A binder for this site on a Bacteroidota VapC family toxin, from a type II toxin-antitoxin system, had to satisfy a chemically mixed surface. Acidic side chains, polar amides and loop backbone lay beside hydrophobic helical residues, so charge, hydrogen bonding and shape had to be matched together.

Target sequence: MDLLLDTHVLLWYISGNSLIPSKLIQTINDETNKCFISIASIWEIVIKLSLNKLEIKGGFNTIEDFLENNDFELLPIDFEHSKRLLNLELIHRDPFDRMIIVQAQAGNMTIISKDAYFKDYNIQVLW

Starting antibody Fv: VH: EVQLVESGGGLIQPGGSLRLSCAASGLTSRRYAMHWVRQAPGKGLEWVSVLSTKDRTNYADSVKGRFTISRNNSKNTLYLQMNSLRAEDTAIYYCARRRGGSLRSWGQGTLVTVSS VL: DIQMTQSPSSVSASVGDRVTITCRASQGILRFLAWYQQKPGKAPQLLIYAGGFLQSGVPPRFSGSGSGTDFTLTITSLQPEDFASYYCQQNYNGSRPTFGGGTKVEIK

Here is the predicted structure of the unmutated complex.
Amino acid sequence: MDLLLDTHVLLWYISGNSLIPSKLIQTINDETNKCFISIASIWEIVIKLSLNKLEIKGGFNTIEDFLENNDFELLPIDFEHSKRLLNLELIHRDPFDRMIIVQAQAGNMTIISKDAYFKDYNIQVLW
Amino acid sequence: EVQLVESGGGLIQPGGSLRLSCAASGLTSRRYAMHWVRQAPGKGLEWVSVLSTKDRTNYADSVKGRFTISRNNSKNTLYLQMNSLRAEDTAIYYCARRRGGSLRSWGQGTLVTVSS
Amino acid sequence: DIQMTQSPSSVSASVGDRVTITCRASQGILRFLAWYQQKPGKAPQLLIYAGGFLQSGVPPRFSGSGSGTDFTLTITSLQPEDFASYYCQQNYNGSRPTFGGGTKVEIK
């Protein structure tokens, strides 16, 4: 499976937060799965850091090292993603999550998220 | 199933050079991080070098400047070029594949003996 | 480099015993710690990742705990196949992932 983690799951995984079920940790670490992070999640984190609404132990640059060391692929935003976003129903208002949704649709990915709003879209969600 | 087979170990005099190879099979992606880890006789594991998924390299201080990690993706083969060998480089050398931050696949090791 | 201090260096134990091995990092590494088992004459094998998750095929008598700087590997009922050397490794700095000194578990 191609797995796309939302921003909260990424932050919980980095910090070792027990909010992620053990089955999902095993799924993320399964060699048959590819794990992805959207650049939109990185942008959201930067905003929260700049507003002092988030603190990352070791600083922002630890995220890049984490992605490399844990074999996560960073997804850029392309023009096709933006076109899909224009037509995405306004069920969920968070612009970062909306980009994650369209990237998952375009790439036929399964989203890893606790957020119930992802299930309202035509995507596979795992929690 | 990922399988790793090291080769190229042997007896060499101090100051000599040797190239180790690690043949990989069963890889599902061409972007993978590889490590060399060594173990001196009767001693613990010592990390030696990494070649990251982005082909970035790093080395333990004890080997930096003398050892070079590289790969040939068309042959799925990892290399460790070892120059200016010293007696303290005597060890079994393992190649290992990183997945999810941990070394999940290991080869059987190849013995390098540096002796006069 | 992040130094990993592992203790004890060896332990003599009997089948059925509880064995505890500790690993201390020279700085905070969150939970980016792995445990490896190495049987005599064999390559190491991954036992536990991310501080406490069992690798596929590892029996539940093995457990890992801890975060930050202090970590523990526990074998709750030692079996004959568990007589081996055990190593911790930090992967917080994945470009320089360092090992602990190892713990040899021997039959009494």
């Amino acid at each position: 499976m191609d797995l796309l983690l939302d921003t909260h799951v990424l932050l919980w995984y980095i910090s070792g937060n027990s909010l992620i079920p053990s089955k999902l940790i095993q799924t993320i670490n399964d060699e048959t799965n590819k794990c992805f992070i959207s650049i939109a999640s990185i942008w959201e984190i930067v905003i929260k850091l700049s507003l002092n609404k988030l603190e990352i132990k070791g600083g922002f640059n630890t995220i890049e090292d984490f992605l490399e060391n844990n074999d996560f692929e960073l997804l850029p935003i392309d023009f096709e993603h933006s076109k899909r976003l224009l037509n995405l129903e306004l069920i969920h208002r968070d612009p970062f999550d909306r980009m994650i949704i369209v990237q998952a649709q375009a790439g036929n990915m399964t989203i890893i998220s606790k957020d119930a709003y992802f299930k309202d879209y035509n995507i596979q969600v795992l929690w | 199933e990922v399988q790793l087979v090291e080769s190229g170990g042997g007896l060499i005099q101090p100051g000599g050079s040797l190239r180790l190879s690690c043949a990989a099979s069963g890889l599902t992606s061409r972007r993978y991080a590889m490590h060399w880890v060594r173990q001196a006789p009767g001693k613990g594991l010592e990390w030696v070098s990494v070649l990251s998924t982005k082909d970035r390299t790093n080395y333990a201080d004890s080997v930096k400047g003398r050892f070079t990690i590289s790969r040939n993706n068309s042959k799925n083969t990892l290399y460790l070029q070892m120059n200016s060998l010293r007696a303290e480089d005597t060890a079994i050398y393992y190649c290992a594949r990183r997945r999810g931050g941990s070394l999940r696949s290991w080869g059987q090791g190849t013995l390098v003996t540096v002796s006069s | 480099d992040i130094q990993m201090t592992q203790s004890p260096s060896s332990v003599s134990a009997s089948v059925g015993d509880r064995v505890t091995i500790t690993c201390r990092a020279s700085q905070g590494i969150l939970r980016f710690l792995a445990w490896y088992q190495q049987k005599p004459g064999k390559a190491p094998q991954l036992l536990i990742y991310a501080g406490g998750f069992l690798q596929s095929g590892v029996p539940p008598r093995f457990s890992g705990s801890g975060s930050g700087t202090d970590f523990t590997l526990t074998i709750t009922s030692l079996q004959p196949e568990d007589f081996a050397s055990y190593y911790c490794q930090q992967n917080y700095n994945g470009s320089r992932p360092t090992f602990g000194g190892g713990t040899k578990v021997e039959i009494k």

All structures were computed, and every effect on binding reported here came from calculation rather than experiment. Positions are numbered sequentially along each chain, not by an antibody scheme. Binder residues carry a VH or VL label, and unlabelled residues belong to the target. Each candidate was built on and compared with the incumbent, the best design up to that point.

## Candidate 1: VH 54 and 104, VL 32

The mutations K to Y at VH position 54, R to S at VH position 104 and F to M at VL position 32 were predicted to be harmful. Originally, VH K54 had grazed E68, VH R104 had hydrogen-bonded to N29, and VL F32 had rested against I14 and F66. Shortening the arginine or removing the aromatic ring may have mattered, but the mutant could not be placed reliably on the target, so its contacts were unknown. The starting design remained the incumbent.

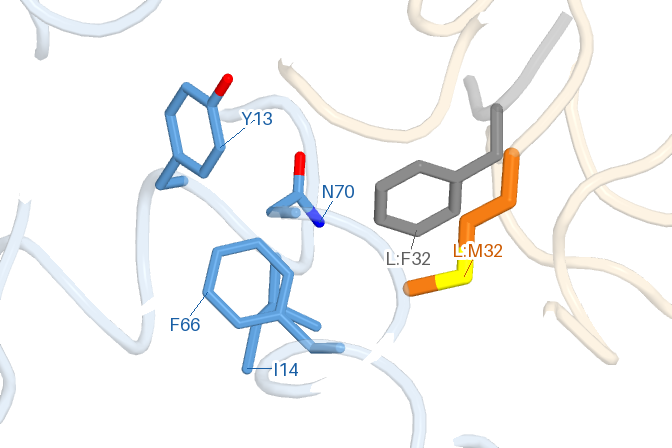
F to M at VL position 32 near Y13, I14, F66 and N70, with the old side chain gray, the new one orange and target residues blue. The close-ups each come from a single predicted structure, whose polar contacts are dashed; a bond that most other predictions lack is treated as absent in the text.

## Candidate 2: VH 101, VL 31 and 33

With G to L at VH position 101, R to Y at VL position 31 and L to V at VL position 33, the modelled interaction was essentially unchanged. In CDR-H3, VH L101 reached F66, and its backbone hydrogen bond went to N70 instead of N69. VL Y31 met S15 rather than G16, while VL 33 still had no consistent contact. VL F32 lost F66, so gains and losses may have cancelled. The mutations were not kept.

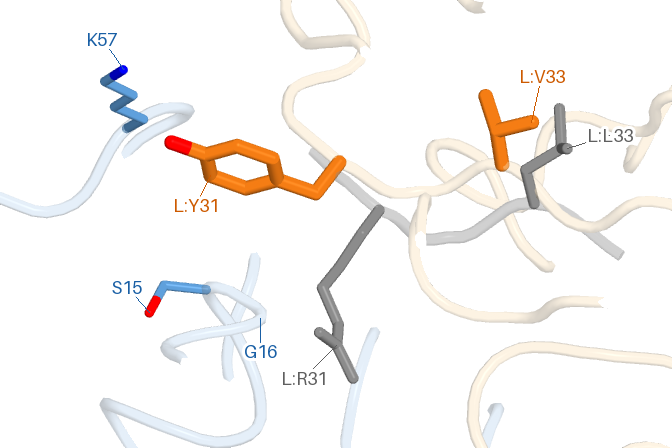
R to Y at VL position 31 and L to V at VL position 33, with S15, G16 and K57.

## Candidate 3: VH 99

Changing R to H at VH position 99 made the modelled interaction much stronger. This CDR-H3 arginine had hydrogen-bonded to the backbone of I28, D30 and N33. Histidine kept only the D30 bond and the contact with E31, so the local contacts did not explain the gain. The compact ring may have let other loops settle, since VH S52 now met E68, VL L30 met S15 and VL F53 met Q26. This candidate became the incumbent.

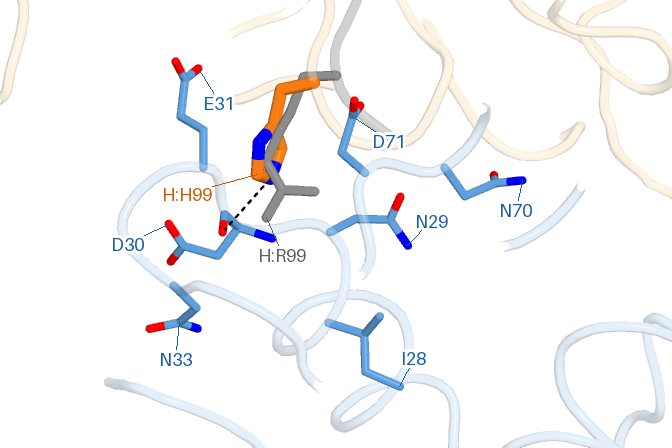
R to H at VH position 99, with I28, N29, D30, E31, N33, N70 and D71.

## Candidate 4: VH 98 and 100, VL 30

Together, R to N at VH position 98, G to R at VH position 100 and L to G at VL position 30 were expected to help greatly. VH G100 had offered only a backbone hydrogen bond to D71. Arginine formed a salt bridge there, bonded to the backbone of I28, N33, N70 and D71, and lay against I28, N29, C35, N70 and F72. Its long stem and hydrogen-donating tip seemed well suited to this partly hydrophobic, oxygen-rich niche.

VH N98 gave up its predecessor's D71 salt bridge and E68 backbone bond, but kept the N69 backbone bond and added a bond to N70. VL G30 only skimmed S15, which the leucine had contacted. Their separate contributions were unresolved, and all three mutations entered the incumbent.

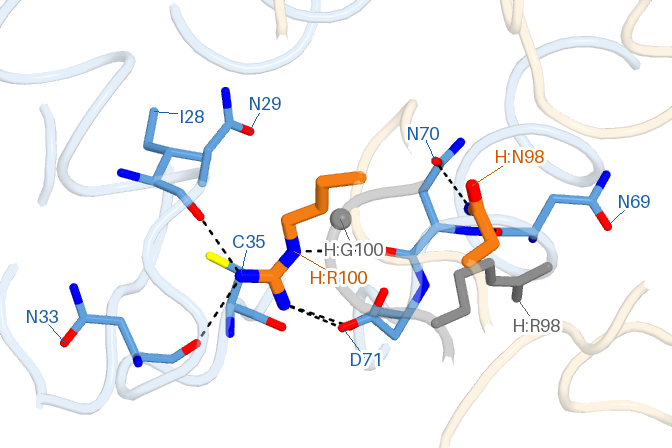
G to R at VH position 100 and R to N at VH position 98, with I28, N29, N33, C35 and N69 to D71.

## Candidate 5: VH 100 and 104, VL 93

The modelled interaction weakened with R to G at VH position 100, R to S at VH position 104 and N to D at VL position 93. Glycine lost the arginine's network around D71, and serine lost a salt bridge to E31. In CDR-L3, VL N93 had bonded through its backbone to N69, whereas aspartate brought negative charge close to D65. Each mutation plausibly worsened the charge match, and none was retained.

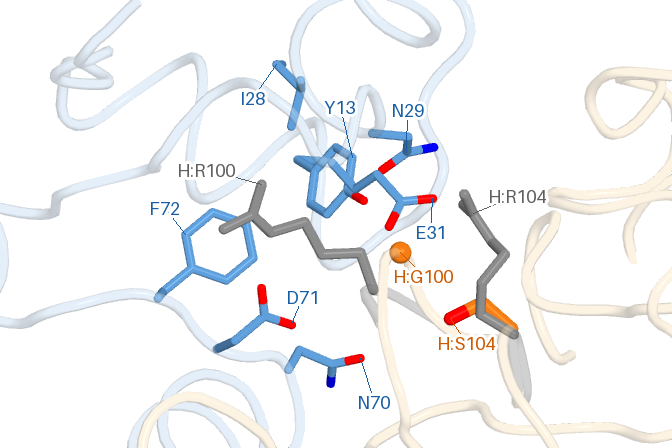
R to G at VH position 100 and R to S at VH position 104, with Y13, I28, N29, E31 and N70 to F72.

## Candidate 6: VH 99

Reverting H to R at VH position 99 was predicted to be harmful. Histidine had by now bonded to D71 and the N29 backbone. Arginine instead made a salt bridge with D71 and bonded to the backbone of D30 and N33, but VH R100 lost its contact with I28 and VH R104 stopped resting against E31. The longer side chain may have disturbed its neighbours. Histidine, favored in both backgrounds, stayed.

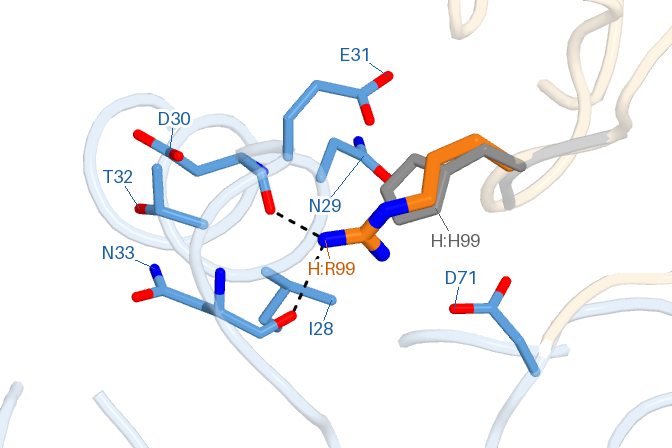
H to R at VH position 99, with I28 to N33 and D71.

## Candidate 7: VH 99 and 100, VL 95

A candidate combining H to L at VH position 99, R to I at VH position 100 and S to T at VL position 95 was expected to hurt binding badly. VH L99 still touched E31 and VH I100 touched N29, but the hydrogen bonds at both positions and the D71 salt bridge vanished. VL 95 moved from the edge of N69 to contact D65. Aliphatic side chains probably could not satisfy the target's polar groups, and the incumbent stood.

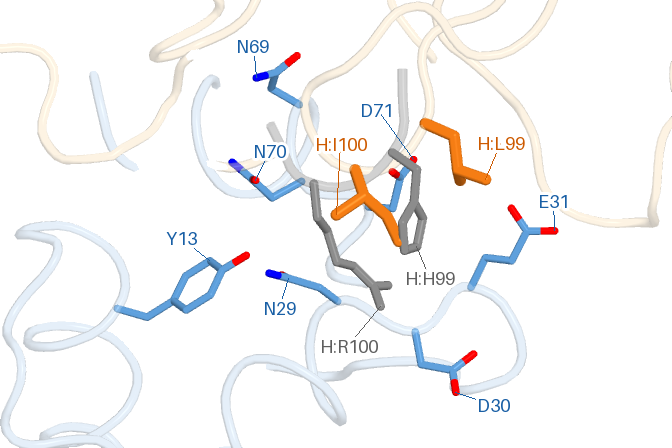
R to I at VH position 100 and H to L at VH position 99, with Y13, N29 to E31 and N69 to D71.

## Candidate 8: VH 53, VL 49 and 94

Introducing T to R at VH position 53, Y to L at VL position 49 and G to L at VL position 94 left the modelled interaction much weaker. In CDR-H2, VH T53 had bonded to the E68 backbone. Arginine extended to the backbone of L67 and F72 and made a salt bridge with D71, but the main-chain pairing with E68 disappeared. VH H99 and VH R100 also lost backbone bonds, suggesting that the new arginine disrupted CDR-H3. Framework residue VL 49 still met N29, and VL 94 stayed marginal. The set was discarded.

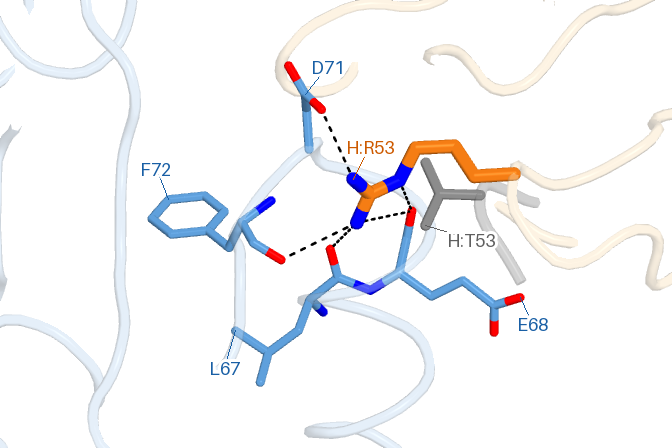
T to R at VH position 53, with L67, E68, D71 and F72.

## Candidate 9: VH 33 and 52, VL 31

The mutations A to G at VH position 33, S to T at VH position 52 and R to L at VL position 31 were predicted to be very harmful. Glycine removed the CDR-H1 methyl group that had rested on N69. VH T52 preserved serine's hydrogen bond to E68, and the previously peripheral VL 31 contacted G16. However, VH T53 lost its bonds to the E68 backbone and VH Y32 left D71, hinting that small shape changes had shifted both loops. The incumbent was retained.

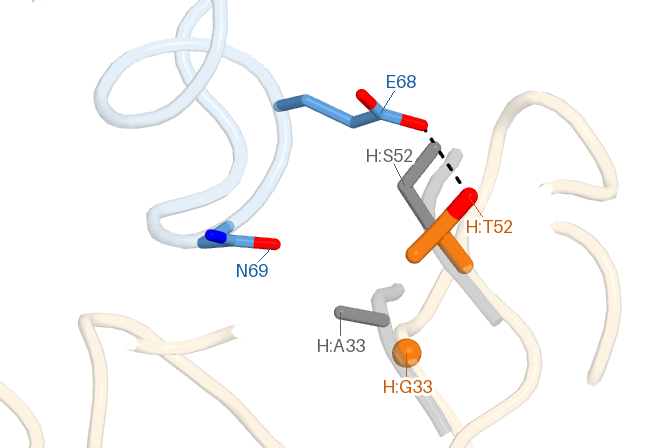
S to T at VH position 52 and A to G at VH position 33, with E68 and N69.

## Candidate 10: VL 53

On its own, F to W at VL position 53 weakened the modelled interaction. The CDR-L2 phenylalanine had lain along a helix, against S22, I25 and Q26. Tryptophan kept S22 and I25 but lost Q26, so its larger ring apparently fitted less well. Phenylalanine was kept.

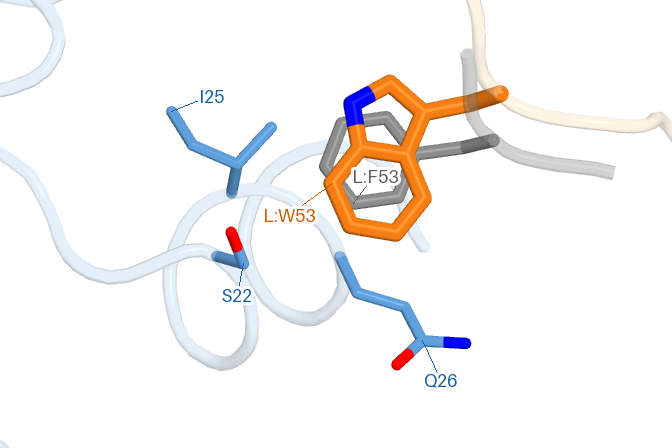
F to W at VL position 53, with S22, I25 and Q26.

## Candidate 11: VL 50

Changing A to S at VL position 50 was predicted to be harmless. Alanine had only brushed I25 and N29, while serine hydrogen-bonded to N29. That bond may merely have repaid the cost of removing water from the polar groups. The mutation was not adopted.

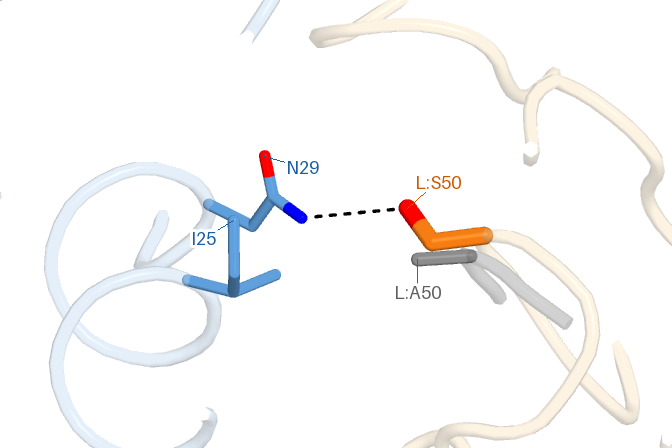
A to S at VL position 50, with I25 and N29.

## Candidate 12: VL 28, 32 and 50

Little changed in the modelled interaction after G to A at VL position 28, F to W at VL position 32 and A to K at VL position 50. VL W32 preserved phenylalanine's contacts with Y13 and F66, added I14, and hydrogen-bonded to the I14 backbone. VL K50 reached Y13, and VL 28 remained at the fringe of K57. This region seemed to accommodate extra bulk without rewarding it, and the incumbent held.

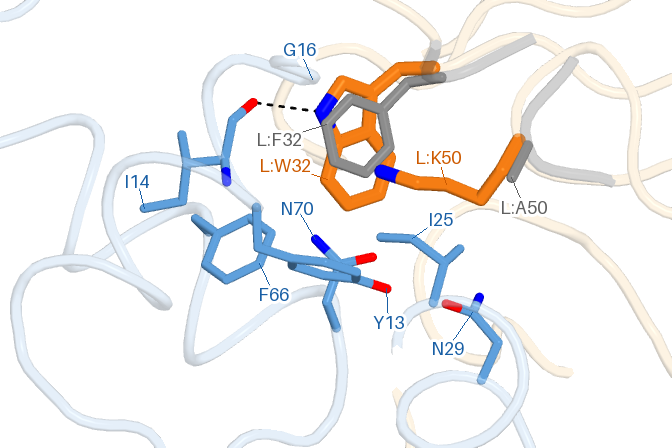
F to W at VL position 32 and A to K at VL position 50, with Y13, I14, G16, I25, N29, F66 and N70.

## Candidate 13: VH 97 and 101, VL 95

A large predicted loss of binding followed R to E at VH position 97, G to T at VH position 101 and S to T at VL position 95. Charge reversal, a likely contributor, abolished the VH R97 salt bridge to E31. VH T101 touched F66 but lost glycine's backbone bond to N70, and VH H99 lost its bond to D71. VL 95, already marginal, made no lasting contact. None of these mutations was kept.

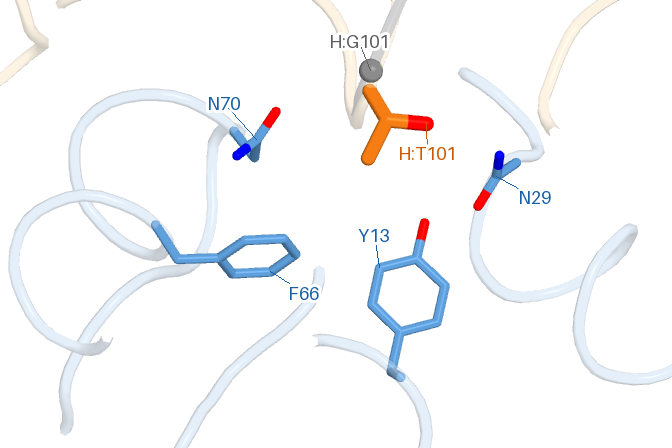
G to T at VH position 101, with Y13, N29, F66 and N70.

## Candidate 14: VH 52 and 54, VL 53

The combination of S to L at VH position 52, K to R at VH position 54 and F to V at VL position 53 was expected to hurt severely. VH L52 contacted E68 and N69 but could not reproduce serine's hydrogen bond, and VH T53 lost its main-chain pairing with E68. VH R54 met E68 as lysine had. VL V53 retained only Q26, giving up S22 and I25. Both patches probably suffered, and the incumbent was unchanged.

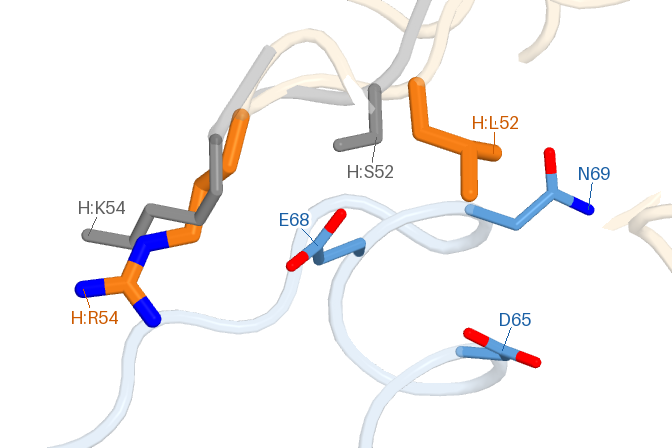
S to L at VH position 52 and K to R at VH position 54, with D65, E68 and N69.

## The resulting design

Candidate 4 was the best overall, carrying VH N98, VH H99, VH R100 and VL G30. Its interface was modelled with confidence and was predicted to be much stronger than that of the start.

Final sequence: VH: EVQLVESGGGLIQPGGSLRLSCAASGLTSRRYAMHWVRQAPGKGLEWVSVLSTKDRTNYADSVKGRFTISRNNSKNTLYLQMNSLRAEDTAIYYCARNHRGSLRSWGQGTLVTVSS VL: DIQMTQSPSSVSASVGDRVTITCRASQGIGRFLAWYQQKPGKAPQLLIYAGGFLQSGVPPRFSGSGSGTDFTLTITSLQPEDFASYYCQQNYNGSRPTFGGGTKVEIK

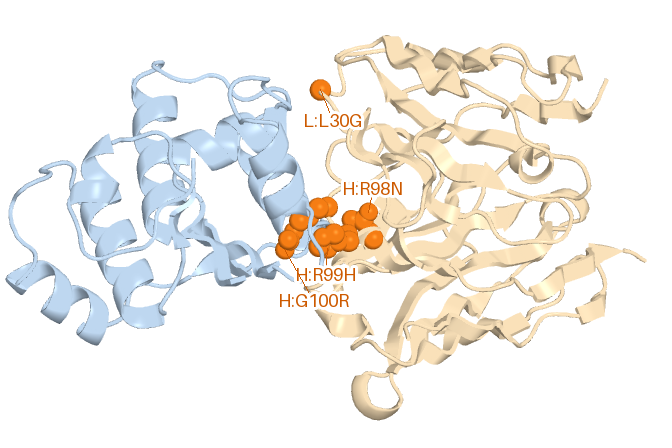
The final complex, with the target pale blue, the binder pale orange and side chains that differ from the start as orange spheres.

The predictions favored an interface centred on a polar CDR-H3. Histidine at VH 99 had the most direct support. Beside it, arginine at VH 100 spanned the niche between I28, F72 and D71, asparagine at VH 98 bonded to N69 and N70, and arginines at VH 97 and 104 paired with E31, although these residues were only varied in combination. Around E68 and N69, the favored arrangement had alanine at VH 33, small hydroxyl-bearing residues at VH 52 and 53, and a salt bridge from VH R56. Aromatic rings suited the hydrophobic patches: phenylalanine at VL 53 against I25, and phenylalanine or possibly tryptophan at VL 32 against Y13 and F66.

The predictions disfavored arginine at VH 99 and tryptophan at VL 53. They also argued, less specifically, against aliphatic replacements at VH 99 and 100, acidic residues facing E31 or D65, and added bulk at VH 52 and 53. An extra salt bridge or hydrogen bond brought no reliable predicted benefit, particularly when existing contacts were displaced.